Researcher: A lone tryptophan marks the helical side of the site on this target, a DUF3074 domain-containing protein from Yarrowia.

Target sequence: MFSLREKSRDTLPLETTAVDAAAALISTVPTDWTFVKEYNYPGVPPVKTYRRELAGEPWFVRVSEHKDPNERPYDLFEKFRQGLLVNHTSNEVQYIPMLQGFEQVGHCREYENLVVHYKFPIGLANRKMAVWLLATSLPDEFYIIQFPADNVVDGFKAVYMSVENVRLEGDTVRWTMAQTSDARGFLPRWIQNQSISSAIAQDVQHFVDWVKEKEEEELLLEG

Starting minibinder: MSVGILFFLSQLFDSKFSENVEISEEDLEALIKKLKDMFPQDPDVYEFLKDYLREIYERQKRRQ

Backbone model:
Amino acid sequence: MFSLREKSRDTLPLETTAVDAAAALISTVPTDWTFVKEYNYPGVPPVKTYRRELAGEPWFVRVSEHKDPNERPYDLFEKFRQGLLVNHTSNEVQYIPMLQGFEQVGHCREYENLVVHYKFPIGLANRKMAVWLLATSLPDEFYIIQFPADNVVDGFKAVYMSVENVRLEGDTVRWTMAQTSDARGFLPRWIQNQSISSAIAQDVQHFVDWVKEKEEEELLLEG
Amino acid sequence: MSVGILFFLSQLFDSKFSENVEISEEDLEALIKKLKDMFPQDPDVYEFLKDYLREIYERQKRRQ
């Protein structure tokens, strides 16, 4: 089910099928995966990364466990829901460096079809990717699933597949994001793989910092 | 989409180190400088990628 094989509207799984498969994949983390490295950033809980070969694809996952310093775990979960579930890609444009923007180019059932643009310094050409994004809320958790889409794009096209889960478990919000990707350019994939754990781990820092910045802005406007 | 750094690295490589584009020594050094900033907690990854890029650059020079 989860691979870099691009999907059209005719090959998209039903929402319930995709979510059941995502839950099954997330349930294997970390037990069936190989530990790669733990990353530590100021003000951020440890971010643990793992890897696994699945159906011929090299997959990488990161896990972080967040606790509210004021012991209000549902309020913390709501911050994750507002930051990751609601307006997922629009919010990523705000906190992910080099993410320029995106275009919604269609939809099919519960899936949004997006073309995502990365802008790079020093005059480099953009790199794009196309995805089918599914966002599903359940009691005390949500999933973001992104399948590679077969849209034709100008210039360099990368392919990307991800399964992301945020779950409230007791006093802890557990954030798990598993992905496989290929930039599809001239850099060999095994070279690309050397950078993946670092690349995916840094986004936890970016998100946590962004949430703090948004909270500070809201307090100033209210105050 | 937690791949911005990967796509940046890949785009730098594709623009500067493709088989069809000659790469200056200045371009190589600029890329190596960027790699250090991209991997502050991964000095082993930085060194590996740096050595790989230098090897590719030297291969390009030998073809000429």

Modeller: All structures and binding effects here are computed predictions, not laboratory measurements. Mutated residues belong to the binder, and the partners they touch belong to the target. Each mutant is built on and compared with the working design, the best so far.

Researcher: What does Phe8Ala/Asp42Leu do?

Modeller: Phe8 lies against Met98, Phe120, Pro121 and Leu124, while Asp42 forms a salt bridge with Lys37 and hydrogen bonds with Tyr39 and Ser198. Computed binding goes down sharply, and the model cannot place the binder reliably. Losing a large hydrophobic side chain and a charged anchor together may explain it.

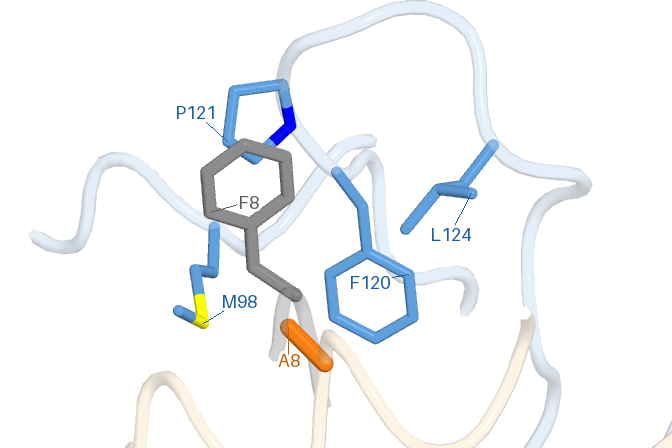
Phe8Ala beside target Met98, Phe120, Pro121 and Leu124, with old side chains gray, new ones orange and target residues blue. In every panel, a dashed line is a polar contact in that particular model; the text counts only contacts that most of the models share.

Researcher: And Ser2Ala/Lys34Phe?

Modeller: Ser2 hydrogen-bonds to Asp203, and Lys34 has no lasting partner. The mutant is predicted to bind better and becomes the working design. Ala2 meets Ile200 and bonds to Asp203 through its backbone, while Phe34 reaches Met98 and Pro121. Covering that hydrophobic patch plausibly helps, though either mutation could be responsible.

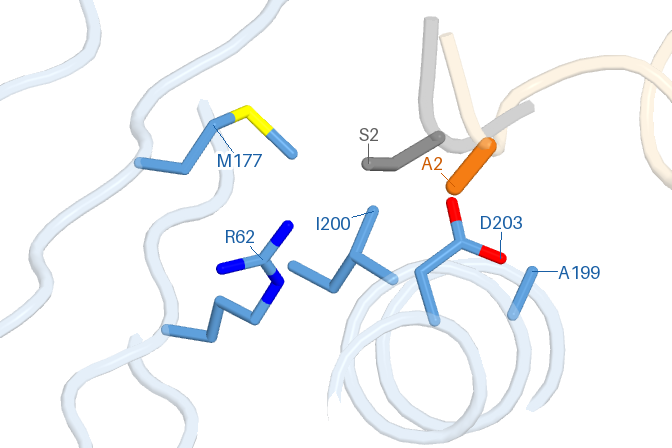
Ser2Ala near target Ala199, Ile200 and Asp203.

Researcher: What about Phe13Asn/Gln41Leu?

Modeller: Phe13 rests on Phe186, Leu187 and Pro188. Gln41 touches Tyr39 and hydrogen-bonds with Lys37 and Asn40. Predicted affinity decreases steeply, with no dependable complex. Asparagine probably suits the hydrophobic loop poorly, and leucine's side chain cannot hydrogen-bond.

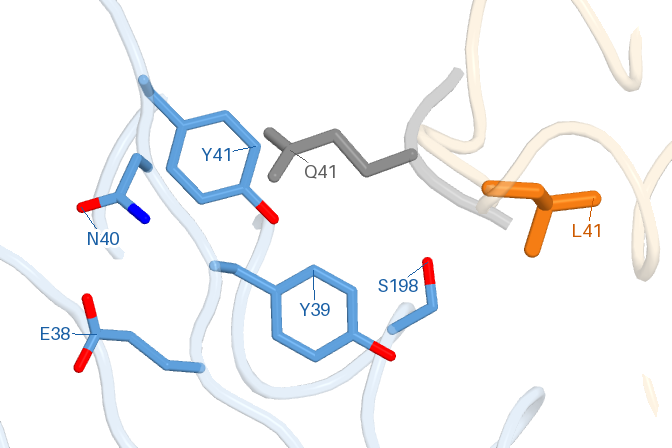
Gln41Leu, laid onto the earlier design's pose, near target Tyr39, Asn40 and Tyr41.

Researcher: How does Asp27Glu/Phe39His/Val45Met fare?

Modeller: Asp27 touches Ile122, Phe39 covers Ser195 and Ser198, and Val45 meets Ile191 and Gln194. By the model, this mutant is much less likely to bind. Glu27 keeps its partner, His39 hydrogen-bonds to Ser198, and Met45 adds Trp190 and Ser195. These contacts do not explain the drop.

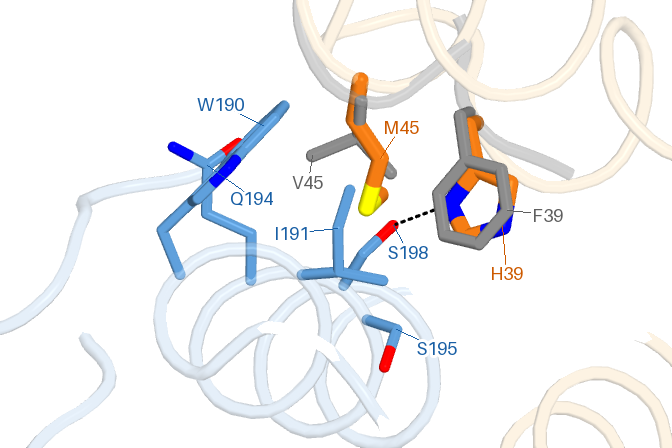
Val45Met and Phe39His beside target Trp190, Ile191, Gln194, Ser195 and Ser198.

Researcher: What happens with Phe8Pro/Leu31Gln/Phe39Leu?

Modeller: Phe8 contacts Phe120, Pro121 and Leu124, Leu31 contacts Pro121 and Ile122, and Phe39 covers its two serines. Computed binding goes down. Pro8 retains only Phe120, Gln31 just grazes the target, and Leu39 keeps only Ser195. Thinner hydrophobic cover is a likely cause, shared in unknown proportions.

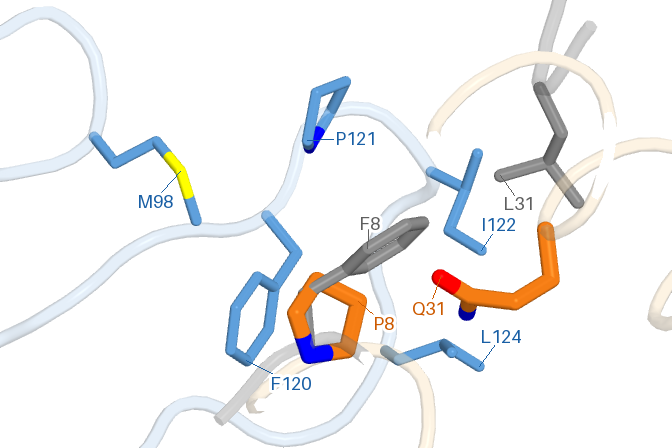
Phe8Pro and Leu31Gln near target Phe120, Pro121, Ile122 and Leu124.

Researcher: And Leu6Trp/Phe39Gly?

Modeller: Leu6, in the first helix, touches Ala183 and Ile196, and Phe39 sits in a loop over Ser195 and Ser198. The mutant is predicted to bind far worse, and its placement is uncertain. Glycine removes the ring and may loosen the loop, but this pair cannot separate that from tryptophan's bulk.

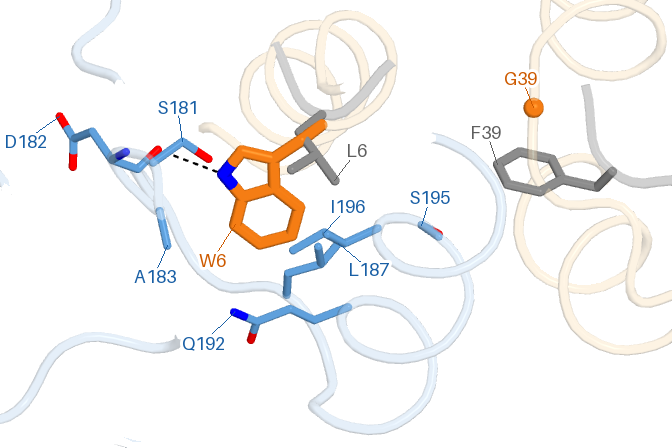
Leu6Trp and Phe39Gly near target Ala183, Ser195 and Ile196.

Researcher: What of Met1Gln/Ile5Leu/Phe17Met?

Modeller: Met1 nestles among Glu92, Val116, Met129, Gln146 and Tyr160, Ile5 touches Ala199, and Phe17 touches Leu124. Predicted affinity is essentially unchanged, so the working design stays. Gln1 bonds to Gln202 and Asp203 instead, Leu5 keeps Ala199, and Met17 has no regular partner. The binder's tip seems able to settle in different places.

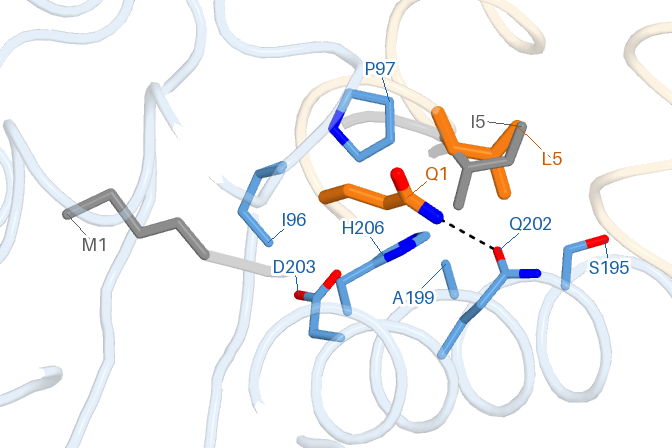
Met1Gln and Ile5Leu, with the old binder laid onto the new pose, near target Ala199, Gln202 and Asp203.

Researcher: How about Asp27Asn/Asp42Gly?

Modeller: Asp27 touches Ile122, and Asp42 links Lys37, Tyr39 and Ser198. The model makes this mutant less likely to bind. Asn27 keeps its contact, whereas Gly42 merely brushes Lys37. The lost salt bridge and hydrogen bonds are the likelier cause.

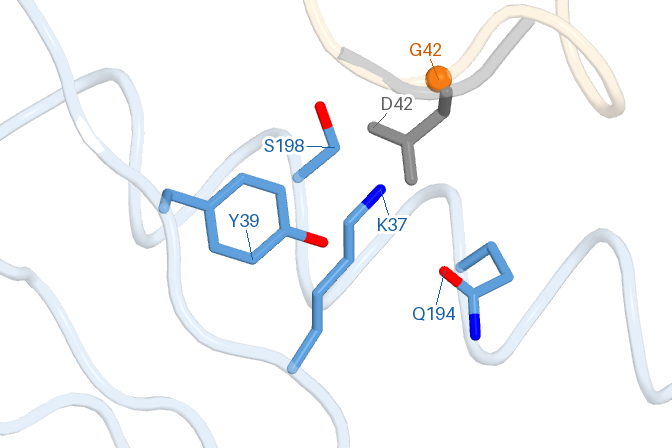
Asp42Gly beside target Lys37, Tyr39 and Ser198.

Researcher: What does Asp37Asn/Phe48Asp do?

Modeller: Asp37 bonds to Gln202 through its backbone, and Phe48 lies across Pro188, Trp190 and Ile191. Predicted affinity decreases. Asn37 hardly reaches Gln202, and Asp48 keeps only Trp190. A small, charged side chain is probably a poor match for that nonpolar surface.

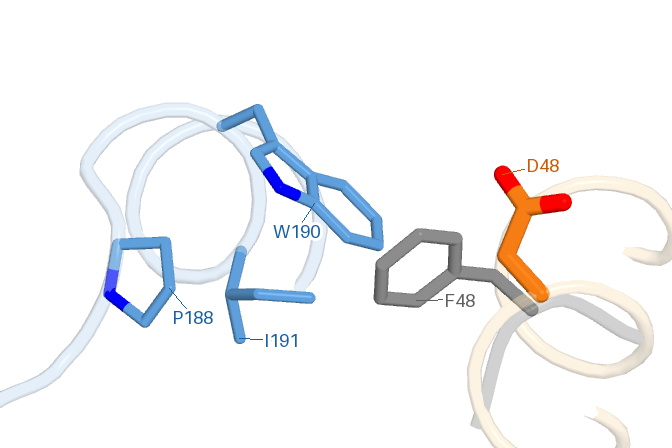
Phe48Asp beside target Pro188, Trp190 and Ile191.

Researcher: And Gly4Met/Leu6Trp/Phe48Trp?

Modeller: Gly4 skims Met98, Tyr118 and Phe120, Leu6 meets Ala183 and Ile196, and Phe48 covers the Trp190 patch. Computed binding holds about level, and nothing is carried forward. Met4 engages Met98 and Tyr118, Trp6 keeps leucine's partners, and Trp48 adds Leu187. Tryptophan can evidently fit at position 6, which points toward Phe39Gly as the trouble in the earlier pair.

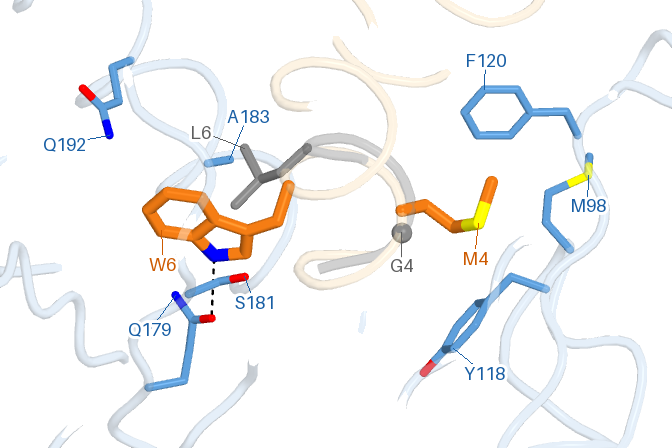
Leu6Trp and Gly4Met near target Met98, Tyr118, Phe120 and Ala183.

Researcher: What about Ile5Leu/Phe7Tyr?

Modeller: Ile5 touches Ala199, while Phe7 sits among Tyr118, Phe120, Arg127, Met129, Ala158 and Ser181. The mutant is predicted to bind about as well, and is not kept. Leu5 adds Ser195. Tyr7 hydrogen-bonds to Asp182 and the Val159 backbone but loses Tyr118, Met129 and Ser181, so gains and losses may cancel.

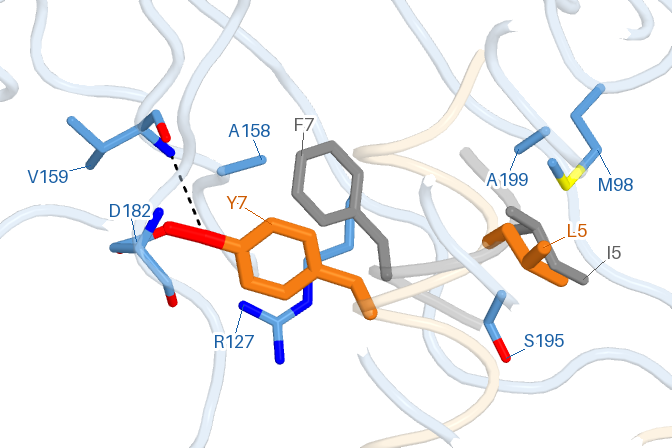
Phe7Tyr and Ile5Leu near target Arg127, Val159, Asp182 and Ala199.

Researcher: How does Asp27Gly/Phe48Tyr compare?

Modeller: Asp27 touches Ile122, and Phe48 spans Pro188, Trp190 and Ile191. Predicted affinity scarcely moves, leaving the working design in place. Gly27 nearly lets go of Ile122, while Tyr48 keeps all of phenylalanine's partners. Position 27 appears to matter little, and position 48 seems to accept different aromatic rings.

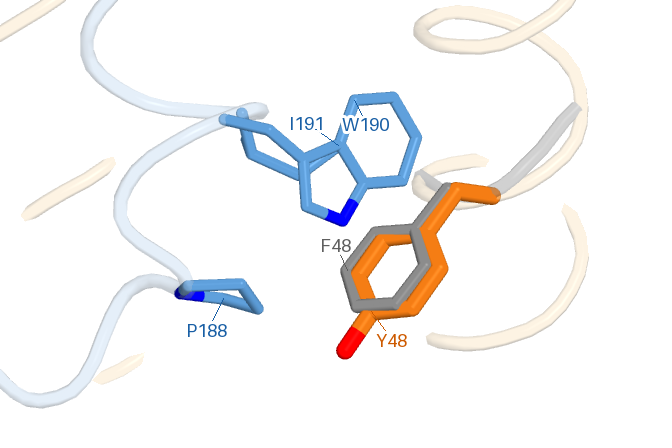
Phe48Tyr beside target Pro188, Trp190 and Ile191.

Researcher: And Val3Ile/Met38Gln?

Modeller: Val3 touches Tyr160 and Gln179, and Met38 bonds to Ser198 through its backbone. By the model, binding is about equally likely, so neither mutation is adopted. Ile3 keeps Tyr160, and Gln38 keeps the bond, which presumably depends little on the side chain.

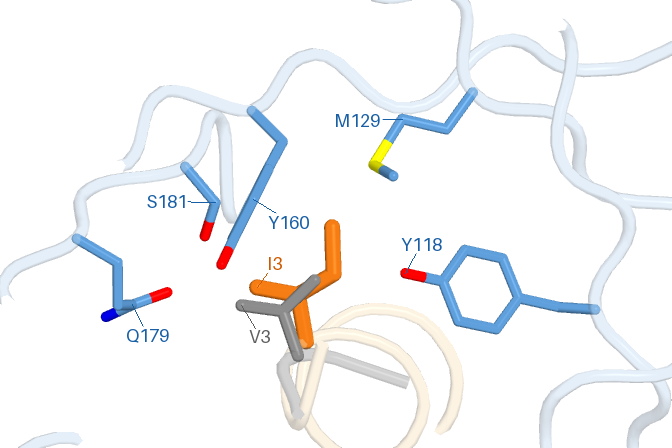
Val3Ile near target Tyr160 and Gln179.

Researcher: What happens with Leu6Val/Phe7Pro?

Modeller: Leu6 contacts Ala183 and Ile196, and Phe7 occupies the pocket around Tyr118, Phe120 and Ala158. Computed binding stays much the same, and the working design stands. Val6 adds Ser195, while Pro7 retains only Ala158. The contacts do not explain this tolerance, but the ring at position 7 appears dispensable.

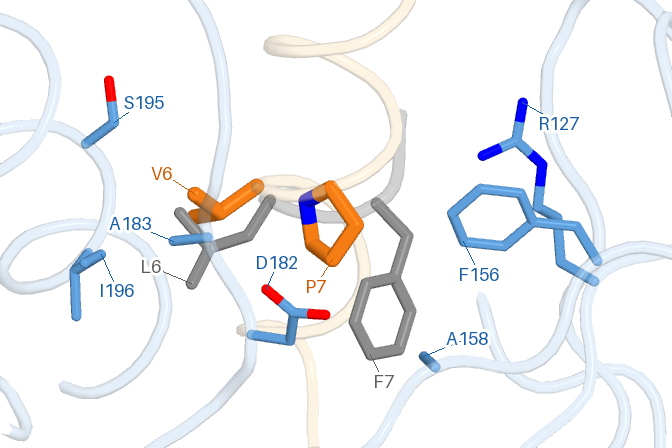
Phe7Pro and Leu6Val near target Ala158, Ala183, Ser195 and Ile196.

Researcher: What of Phe7Met/Ser10Val?

Modeller: Phe7 sits in that same pocket, and Ser10 only grazes Arg127 and Ala183. Predicted affinity increases, making this the working design. Met7 keeps Tyr118, Phe120, Arg127 and Ala158 and adds Ala183, while Val10 reaches Gly185 and Leu187. A closer fit to that target loop may help, though neither mutation is isolated.

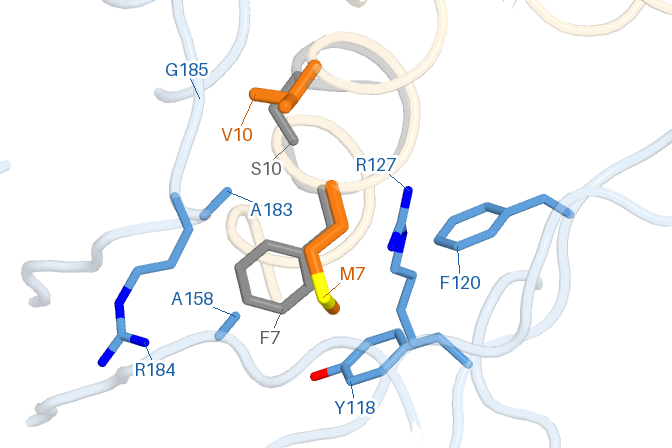
Phe7Met and Ser10Val near target Tyr118, Phe120, Ala183 and Gly185.

Researcher: And Ala2Ser/Val10Glu/Gln41Asn?

Modeller: Ala2 touches Ile196, Val10 touches Gly185 and Leu187, and Gln41 meets Lys37, Tyr39 and Asn40. Computed binding goes up, and all three mutations enter the working design. The binder shifts its position. Ser2 bonds to Asp203, and Asn41 keeps Lys37 and Tyr39. Glu10 hydrogen-bonds to Gln192 and the backbone of Arg184, Gly185 and Phe186. A carboxylate suits a loop's backbone NH groups, so it is a plausible contributor.

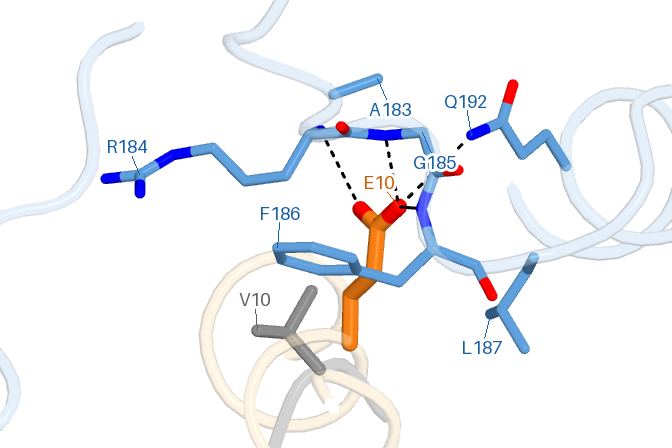
Val10Glu beside target Arg184, Gly185, Phe186 and Gln192.

Researcher: What does Glu10Ala/Phe48Leu do?

Modeller: Glu10 holds that hydrogen-bond network, and Phe48 covers Pro188, Trp190 and Ile191. The mutant is predicted to bind much worse. The binder moves again, with Ala10 touching Arg127 and Leu187 and Leu48 reaching only Gln194. Both anchors are lost, and either loss could dominate.

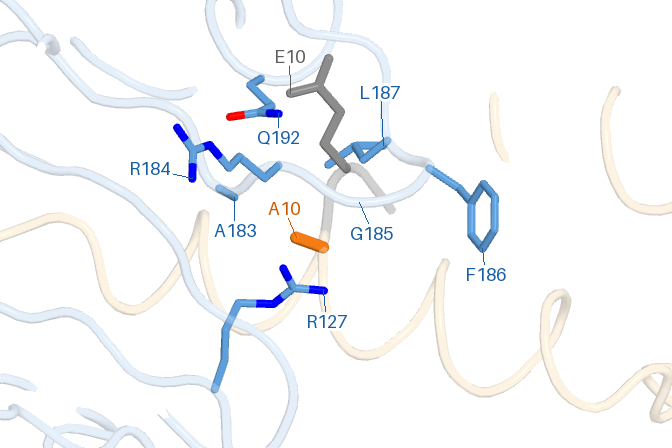
Glu10Ala near target Arg127, Arg184, Gly185, Phe186 and Leu187.

Researcher: How about Leu6Ile/Leu49Pro?

Modeller: Leu6 lies along Ser195, Ile196 and Ala199, and Leu49 touches Leu187 and Ile191. Predicted affinity decreases greatly. Ile6 only skims Ser195, and Pro49 has no consistent partner. Since position 6 tolerates valine and tryptophan in other mutants, proline disrupting the binder's fourth helix is the stronger suspect.

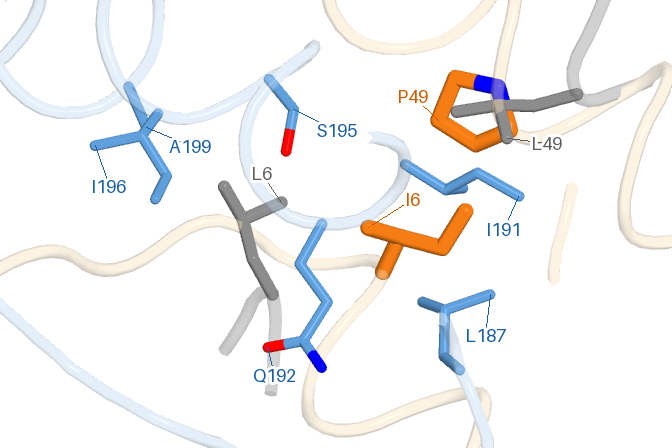
Leu6Ile and Leu49Pro near target Leu187, Ile191, Ser195 and Ile196.

Researcher: Which design comes out best overall?

Modeller: The one reached through Ala2Ser/Val10Glu/Gln41Asn. It differs from the start by Phe7Met/Ser10Glu/Lys34Phe/Gln41Asn and is predicted to bind far better, with a confidently modelled interface.

Final sequence: MSVGILMFLEQLFDSKFSENVEISEEDLEALIKFLKDMFPNDPDVYEFLKDYLREIYERQKRRQ

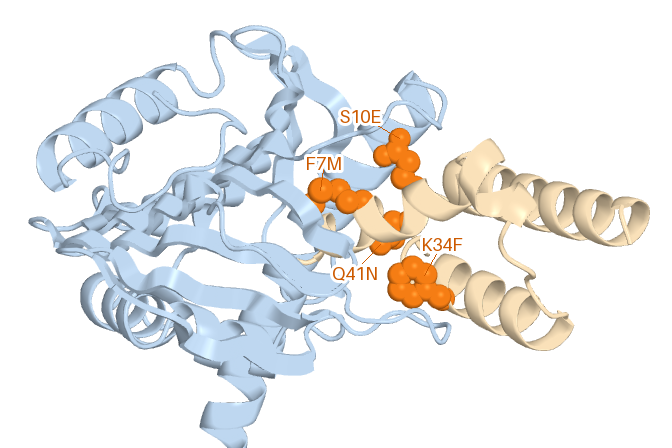
The whole final complex, with the target pale blue, the binder pale orange and side chains that differ from the start as orange spheres.

Researcher: So what does this target want from a binder?

Modeller: The predictions favor broad hydrophobic cover with polar anchors, though every mutant combines mutations, so individual roles are inferred. In the first helix, they favor Phe8 against target Tyr118 and Phe120, Met7 by Ala158, and Phe13 on Leu187. Binder Leu31 and Phe34 cover the target loop around Pro121, and Phe39 lies over Ser195 and Ser198. Position 48 favors an aromatic ring against target Pro188, Trp190 and Ile191, with Leu49 alongside.

The favored anchors are Glu10, facing the target backbone from Arg184 to Phe186, and Asp42, joining Lys37, Tyr39 and Ser198, with a polar neighbour at binder position 41. Binder positions 1, 3, 5 and 27 look permissive. The predictions disfavor removing either carboxylate, replacing the rings at 8, 13, 39 or 48 with smaller or much more polar side chains, and putting proline at 49. Extra contacts alone do not reliably raise computed binding.